# Design review: a minibinder against a YkgJ family cysteine cluster protein

The starting design is a 94-residue minibinder that sits against a YkgJ family cysteine cluster protein from a Gammaproteobacteria bacterium, meeting it with three helices and a long loop. All structures and binding effects here are model predictions, and experiments might show otherwise.

Target sequence: MVDTSSIKQDPTIGSALCQSCGLCCTGVACSVTVVSPSQDKAFSDLFADSIIVSDDHGDNSQKTWINQPCPAFAGNCSVYESRPVDCRTFRCALLEKLLAGAVDPESAKSIVDSILSALDKLAAQYNAEYKQFLSRDEIFPVLKRLHRDAVDKASQTAFWEAYPEYLSVRYLIEKHFDK

Starting design: NLEGLSPEERADVEQAEELLDELYEYFEKTDNRPRPFGGPRPPGEPSLPEIMEAMSEQRDRIDPNLDDPSTQALLRPVREIRRADREANGEEEQ

A model of the two together, with the target as the first chain:
Amino acid sequence: MVDTSSIKQDPTIGSALCQSCGLCCTGVACSVTVVSPSQDKAFSDLFADSIIVSDDHGDNSQKTWINQPCPAFAGNCSVYESRPVDCRTFRCALLEKLLAGAVDPESAKSIVDSILSALDKLAAQYNAEYKQFLSRDEIFPVLKRLHRDAVDKASQTAFWEAYPEYLSVRYLIEKHFDK
Amino acid sequence: NLEGLSPEERADVEQAEELLDELYEYFEKTDNRPRPFGGPRPPGEPSLPEIMEAMSEQRDRIDPNLDDPSTQALLRPVREIRRADREANGEEEQ
């Protein structure tokens, strides 16, 4: 395997955290994965059925992406070493703090594990209610839609009664992952 | 269902409901971003921590012993935030 030391700043710590985290790939911290048609051809060919192309009316630029959850992620990224350029160059705020030494590895892992645990609970709650088998990697975009469909106070109250951990996830993402 | 609440208790419940509506609007605006890291938050839009701080203050005013199921449903997600924040920081309750 080619050594990528030129793009690697602290690969052992950052790589360990990110490979199984999935929060930027599964609709939790982000909603899409940006794909470059010219630079990510192998990825695009592999997941062609998931690729969305749209024109931005404001600047005429063409946007190409995948709606999350990313089809390459199921507990880990199946194409981690050959991820799209955007995935390889992106660093969330938690990763940046870890690499800068502003948060220690155990604290960063605790934050990630707390969110993953909440996602497991949300999936279990949803699966029991709707007789489904969604994993923690699949649940959050579904709950985003369910919450968006809760258009009055009664349905909002019912949503929060059933899925209070949805707020916990949104809070922890905003606090620790957003720049 | 606000039956049996004092005027002050009803006002507190209504204010808590308004904060949850604001939270709903916040999530709706942020759910369409390609990445949460793509730029500064739009001017005038409160951050989720700002909303949660206001809800935490409102929670302290609502009597947790109220039997109204709608009031308790409003308190549950706020309490879950506090618990999750302690777990994420490794803090022990008490």
């Amino acid at each position: 395997m080619v050594d990528t030391s030129s793009i690697k700043q602290d690969p052992t710590i950052g790589s360990a955290l990110c490979q199984s985290c999935g929060l930027c790939c599964t609709g939790v911290a982000c909603s899409v994965t940006v794909v470059s048609p010219s630079q990510d051809k192998a990825f695009s060919d592999l997941f062609a059925d998931s690729i969305i192309v749209s024109d931005d009316h404001g600047d005429n630029s063409q946007k190409t992406w995948i709606n999350q959850p990313c089809p390459a992620f199921a507990g880990n990224c199946s194409v981690y070493e050959s991820r799209p350029v955007d995935c390889r160059t992106f660093r969330c705020a938690l990763l940046e703090k870890l690499l800068a030494g502003a948060v220690d590895p155990e604290s960063a892992k605790s934050i990630v594990d707390s969110i993953l645990s909440a996602l497991d609970k949300l999936a279990a709650q949803y699966n029991a209610e709707y007789k489904q088998f969604l994993s923690r990697d699949e649940i959050f975009p579904v709950l985003k839609r369910l919450h968006r469909d809760a258009v009055d106070k009664a349905s909002q109250t019912a949503f929060w009664e059933a899925y209070p951990e949805y707020l916990s996830v949104r809070y922890l993402i905003e606090k620790h992952f957003d720049k | 269902n606000l039956e049996g609440l004092s005027p002050e208790e009803r006002a507190d419940v209504e204010q808590a409901e308004e904060l949850l509506d604001e939270l709903y609007e916040y999530f709706e605006k942020t759910d369409n971003r390609p990445r949460p890291f793509g730029g500064p938050r739009p001017p005038g839009e409160p951050s989720l921590p700002e909303i949660m701080e206001a809800m935490s203050e409102q929670r302290d005013r609502i009597d947790p012993n109220l039997d109204d199921p709608s009031t308790q449903a409003l308190l549950r997600p706020v309490r879950e935030i506090r618990r999750a924040d302690r777990e994420a920081n490794g803090e022990e309750e008490q």

On binder helix 1, F27 lies among target H147, W160, L167 and R170, while T30 and D31 make polar contacts with that arginine. In the following loop, binder P36 and F37 reach the cysteine-rich region around target C30. Helix 2 sets L48 and M52 against target Y171, and helix 3 runs P77, E80 and I81 along the target helix that carries P164, L167 and S168.

Each trial alters the template, meaning the best design so far, and its changes carry forward only if the variant becomes the new template.

## The loop and its neighboring helices

Trial 1, F37M+L48E+R76G, ranks far worse than the starting design. The variant cannot be placed reliably, so only the old contacts offer clues. Binder F37 touches target C30, F90 and F177, L48 rests against target R170 and Y171, and R76 hydrogen-bonds to the backbone of target E161. Losing a ring, charging a packed position or putting glycine in a helix could each be responsible.

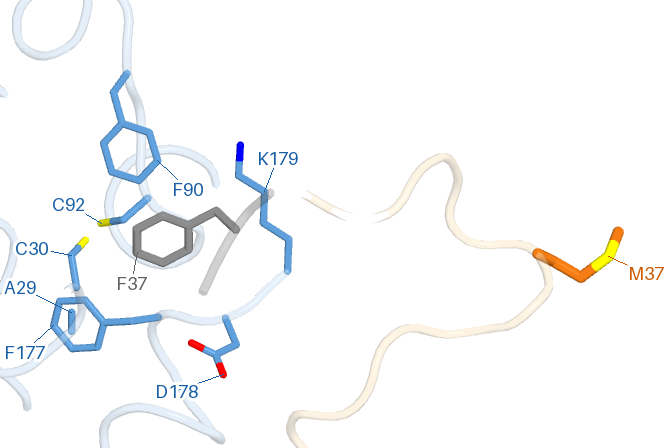
F37M laid onto the template's pose near target C30, F90 and F177, with the old side chain gray, the new one orange and target residues blue. Here and below, any dashes link polar atoms that lie close in one sampled model; the text counts only contacts that most of the models share.

In trial 2, P36L+P77F also comes out far behind in the prediction. In the template, binder P36 meets target C30 and P77 meets target W160, P164 and L167, but no dependable arrangement emerges for the variant. The loop may need proline's rigidity, or phenylalanine may be too bulky at position 77.

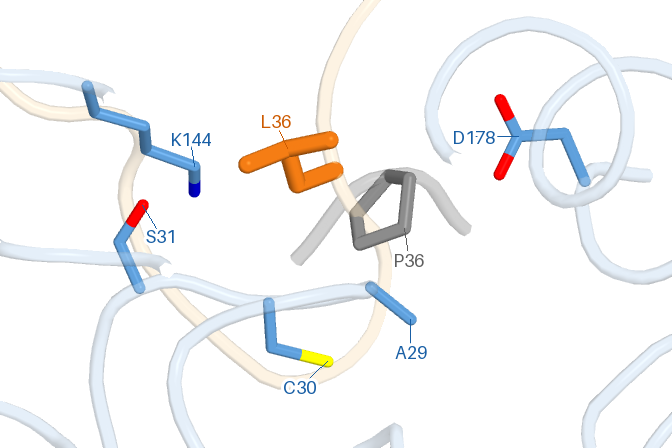
P36L beside target A29, C30 and S31.

## Helix 3 and the surface around target L167

Trial 3, I81V, is predicted to strengthen binding greatly, and it becomes the template. Binder I81 lies against target L167, S168 and Y171. Valine keeps the L167 and Y171 contacts, and its backbone now hydrogen-bonds to S168. Trimming one carbon may let the helices settle closer while still covering the hydrophobic surface.

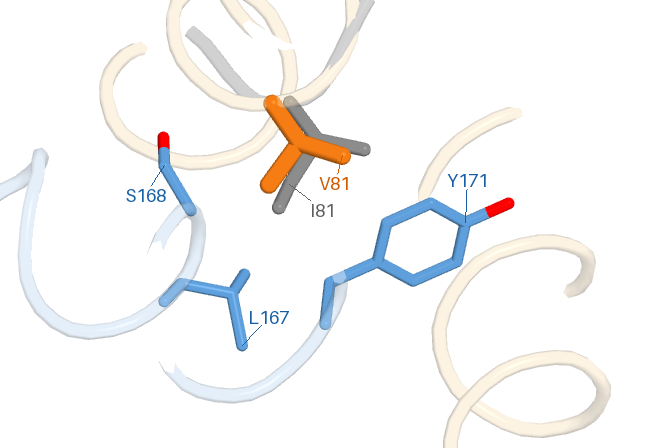
I81V with target L167, S168 and Y171.

A73L, in trial 4, ranks about the same as the template. Binder A73 grazes target T157 and W160, and leucine grazes only T157, so the added bulk finds little to cover. Elsewhere, binder D31 gains contact with target R148 while P77 loses target W160.

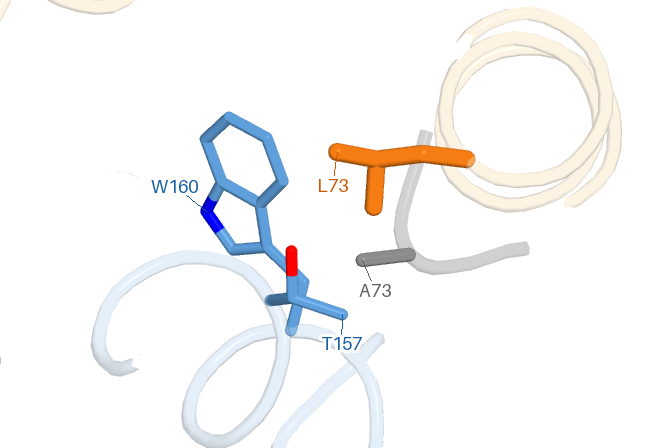
A73L near target T157 and W160.

Trial 5, E80R+A84L, is predicted to weaken binding sharply. Binder E80 touches target P164 and bonds through its backbone to target S168, despite the like charge of target E165 nearby. Arginine loses those contacts and meets another like charge, target K121. Binder position 84 remains a marginal contact as leucine. The losses at 80 are a plausible cause, though neither change is tested alone.

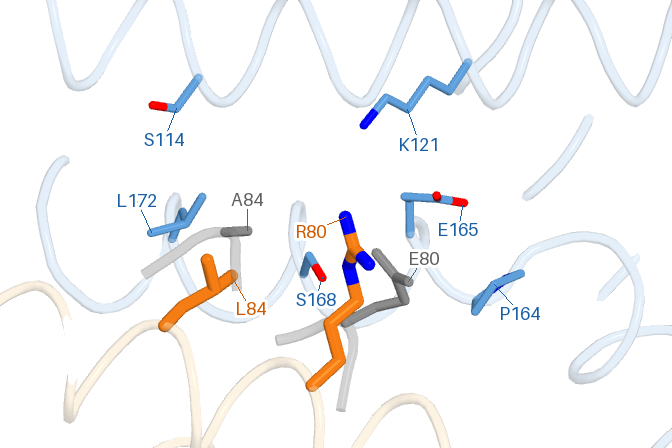
E80R+A84L among target K121, P164, E165 and S168.

With L23V+P69D, trial 6 comes out level in the prediction. The shorter binder V23 keeps target W160 but gives up target L167, and position 69 has no lasting contact either way. Binder R35 gains a salt bridge to target D178 and D31 reaches target R148, which may offset the loss.

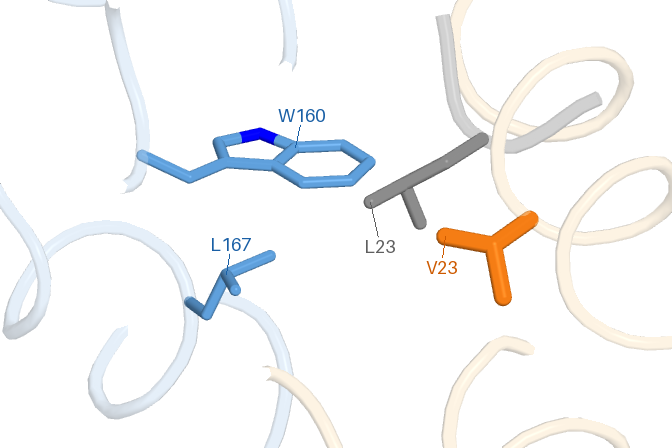
L23V next to target W160 and L167.

Trial 7 combines E17N+P77E+E87I and ranks far worse. Its bound position is unresolved. In the template, binder E17 and E87 only brush the target, whereas P77 sits against target W160 and L167. A carboxylate on that nonpolar patch seems the likeliest problem, since burying a charge means stripping away its water.

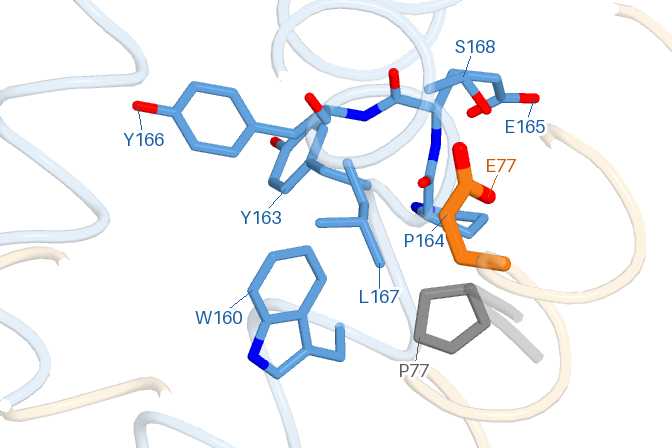
P77E laid onto the template's pose near target W160, P164 and L167.

## Helices 1 and 3 around target W160

In trial 8, L20N+F27D+E80F comes out behind in the prediction. Binder D27 gains a hydrogen bond to target H147 and a salt bridge to target R170, but loses the ring's contact with target L167. Binder F80 retains target P164 and S168, and position 20 stays peripheral. The new polar bonds may not repay the lost hydrophobic cover, although the other changes could contribute.

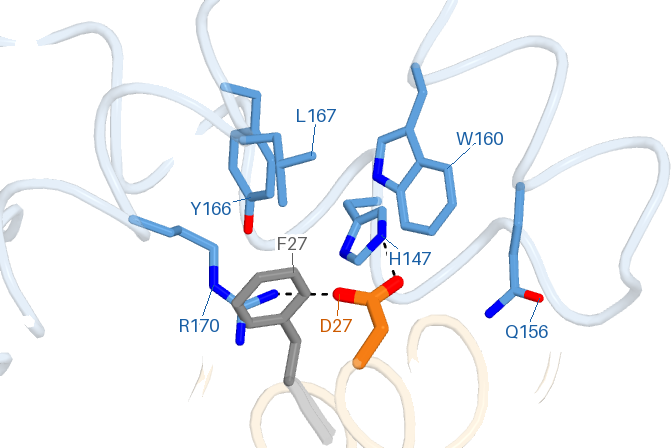
F27D among target H147, W160, L167 and R170.

Trial 9, Y24F, leaves predicted binding essentially unchanged. Binder Y24 leans on target Q156, and without its hydroxyl the ring also reaches target H147, R148 and V151. The contacts do not explain why this broader footprint brings no gain.

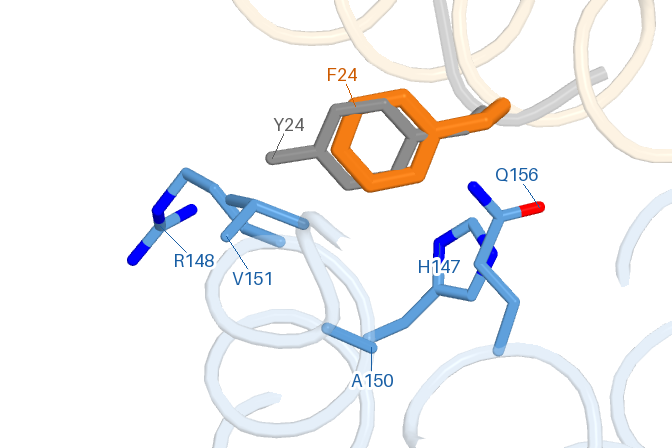
Y24F with target H147, R148, V151 and Q156.

P40E+P77L ranks better in trial 10, and both changes enter the template. Binder position 40 has no steady partner before or after. Binder L77 keeps target W160 and L167 and adds P164, while nearby E80 and V81 gain packing against target S168. Leucine probably fills this patch better and suits a helix better than proline, without phenylalanine's bulk or glutamate's charge. An indirect contribution from P40E remains possible.

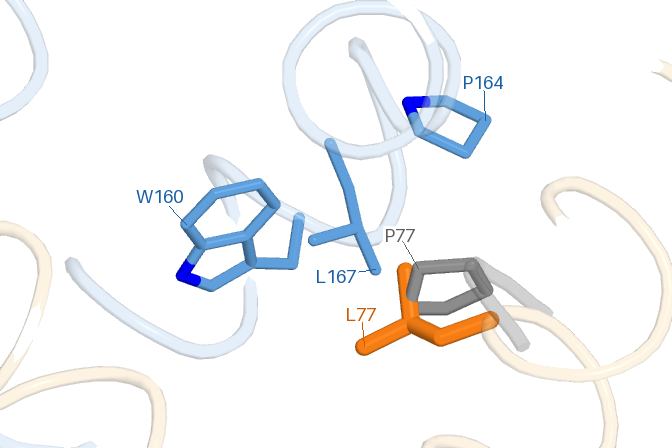
P77L against target W160, P164 and L167.

## The loop and the surface around target E174

Trial 11, F37R+P49S+L66N, is predicted to strengthen binding and becomes the template. Binder R37 still lies against target C30 and F90, as phenylalanine does, and adds a salt bridge to target D86 and a hydrogen bond to the backbone of target C24. Arginine can do both jobs because its charged tip sits on a long aliphatic stem. Binder S49 trades proline's contact with target Y171 for hydrogen bonds to target E174, and R35 gains one to the backbone of target A29. Binder position 66 stays out of steady contact. The new polar bonds plausibly explain the gain, but no single change can take the credit.

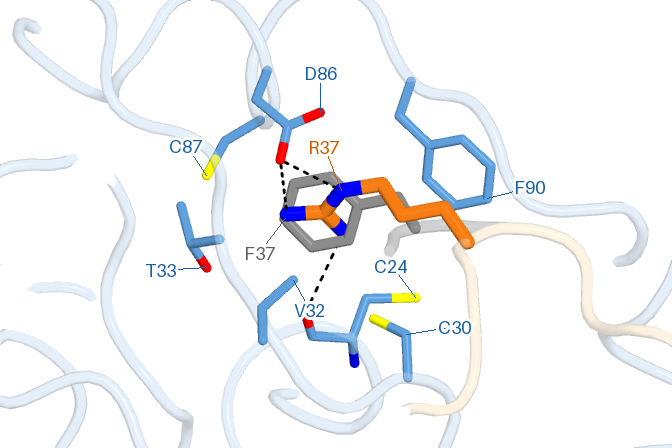
F37R among target C24, C30, D86 and F90.

Trial 12, Y26F+S47Y, ranks alongside the template. Binder position 26 only skims target R170 with either ring. Binder Y47 makes fuller contact with target E174 than serine does, while R35 loses its bond to target A29, so small effects may cancel.

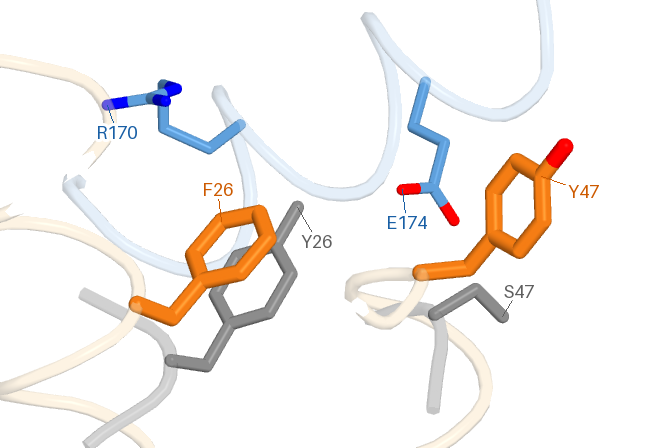
Y26F+S47Y beside target R170 and E174.

## The helical face and the adjoining loop

Y24W, in trial 13, makes little difference to predicted binding. Binder Y24 contacts target Q156 and W160 in this template. Tryptophan instead rests on target H147 and hydrogen-bonds to the target backbone at H147, R148 and A150. Together with Y24F, this suggests a site that accepts different aromatic rings about equally.

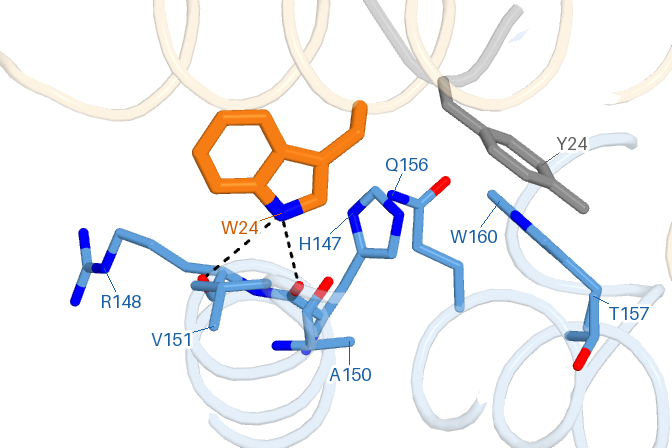
Y24W near target H147, R148, A150 and Q156.

In trial 14, G38Y+S47K+E80D ranks worse. Binder Y38 gains packing around target C30, F90 and F177 but loses glycine's backbone bond to target K179, and K47 leans on target E174. The shorter binder D80 scarcely reaches target P164 and S168 and loses glutamate's hydrogen bond to S168. Binder V81 also loses target S168, and E87 its bond to target S110. A loosened helix 3, the lost loop bond or both may outweigh the added packing.

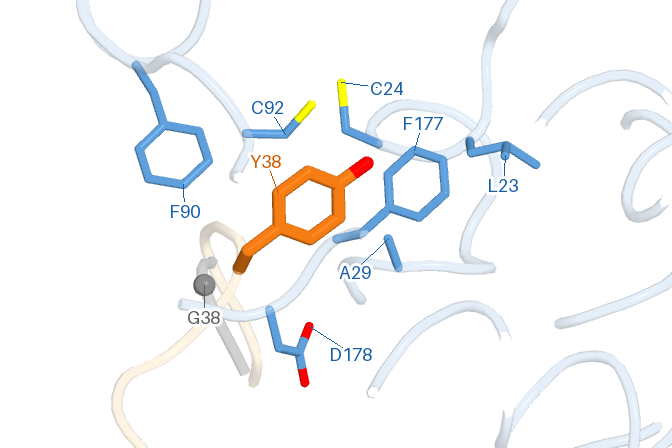
G38Y with target A29, F90, C92 and F177.

Trial 15, L23M+F27M+A88S, comes out about even in the prediction. Binder M23 keeps target L167 and adds W160. Binder M27 retains the ring's partners except target H147, which binder D31 now rests against. Binder S88 preserves alanine's contacts with target S110, I111 and L172. Flexible, nonpolar methionine appears able to cover much the same surface as the residues it replaces.

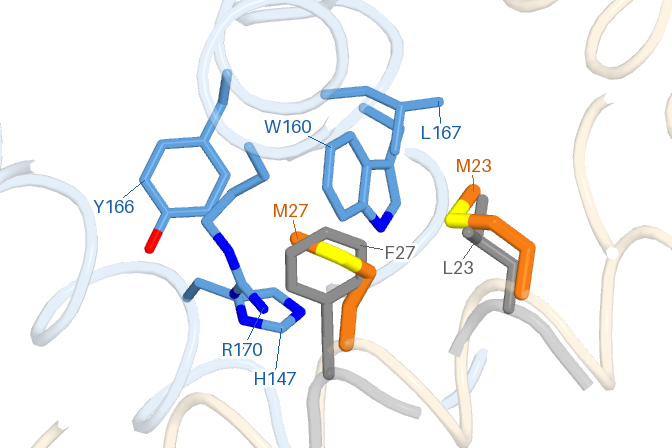
L23M+F27M among target H147, W160, Y166, L167 and R170.

With L23P+V81G, trial 16 falls far behind in the prediction. No trustworthy complex is obtained. In the template, binder L23 and V81 both cover target L167, and V81 also meets target S168 and Y171. Each change cuts back a hydrophobic side chain and introduces a residue that destabilizes helices, so both fold and interface may suffer.

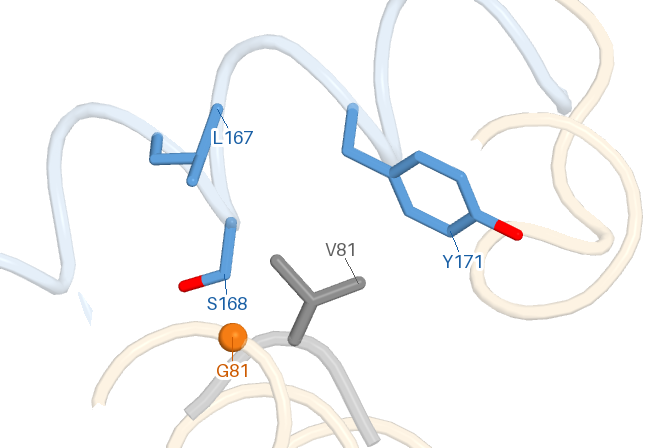
V81G laid onto the template's pose beside target L167, S168 and Y171.

Trial 17, L23A+R35H, is predicted to weaken binding. Binder A23 no longer reaches target L167. Binder H35 keeps arginine's contacts with target A29, C30 and S31 and avoids the like charge of target R170, but loses the salt bridge to target D178. Binder L77, E80 and V81 also shed some packing. Either the missing hydrophobic contact or the missing charge pair could account for the result.

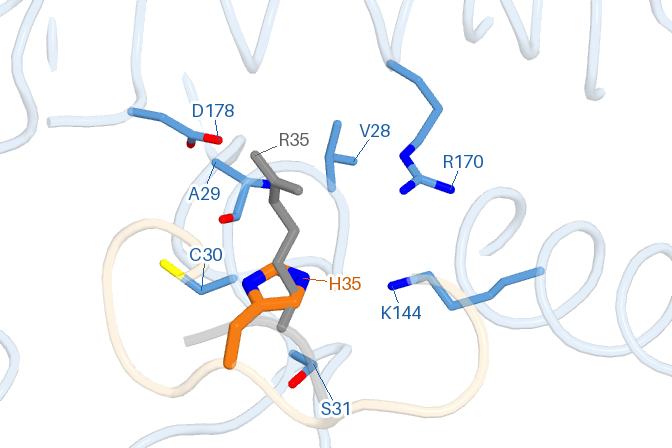
R35H near target A29, C30, S31, R170 and D178.

In trial 18, F27W+G38D ranks worse. Binder W27 keeps target H147 and R170 but loses W160, Y166 and L167, and binder T30 no longer bonds to target R170. Binder D38 loses glycine's backbone bond to target K179 and finds no replacement. The indole may be too large for its site, or the loop may need glycine's backbone freedom, which would also fit trial 14.

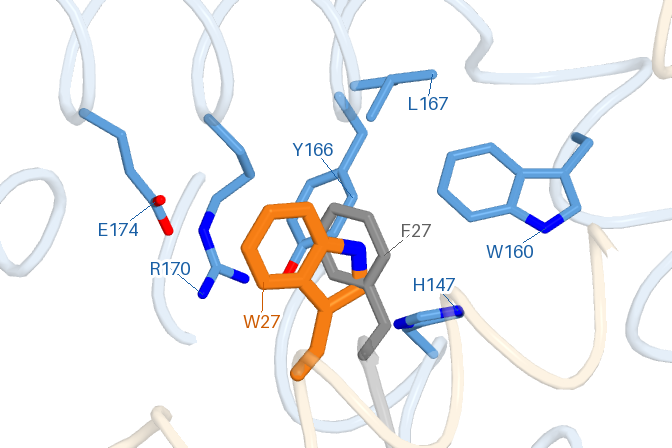
F27W among target H147, W160, Y166, L167 and R170.

## The whole interface

The best design comes from trial 11 and carries F37R+P40E+P49S+L66N+P77L+I81V. It ranks far better than the starting design, and its interface is predicted with confidence.

Final design: NLEGLSPEERADVEQAEELLDELYEYFEKTDNRPRPRGGERPPGEPSLSEIMEAMSEQRDRIDPNNDDPSTQALLRLVREVRRADREANGEEEQ

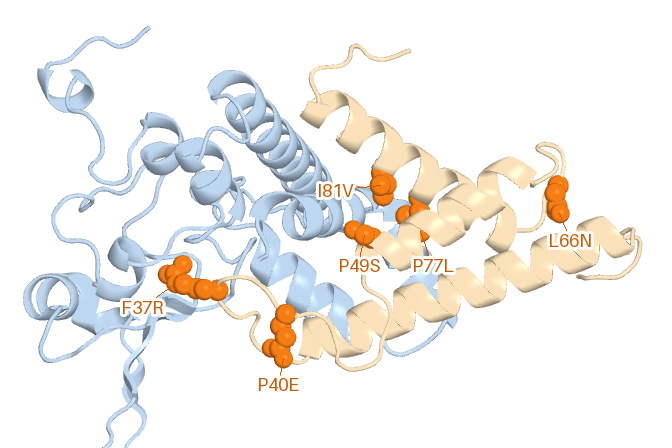
The final complex, with the target pale blue, the binder pale orange and side chains that differ from the start shown as orange spheres.

The predictions favor a binder that covers target W160, P164, L167 and Y171 with nonpolar side chains of the appropriate size. The clearest preference, isolated by a single change, is valine over isoleucine at binder position 81. Combined changes support leucine at 77, phenylalanine or methionine at 27, and leucine, methionine or valine at 23. Binder L48 and M52 complete this surface, and position 24 accepts tyrosine, phenylalanine or tryptophan.

Around that core, the favored design has polar groups within reach of specific partners: binder R37 with target D86, R35 with target D178, S49 with target E174, E80 with target S168, and T30 and D31 with target R170. Binder G38 supplies a backbone bond to target K179.

The predictions argue against acidic residues at the packed binder positions 27, 48 and 77, larger rings at 27 and 77, alanine or proline at 23, glycine at 81, and replacing G38 or E80. Each of these cautions rests on variants with several changes, so the individual effects remain inferences.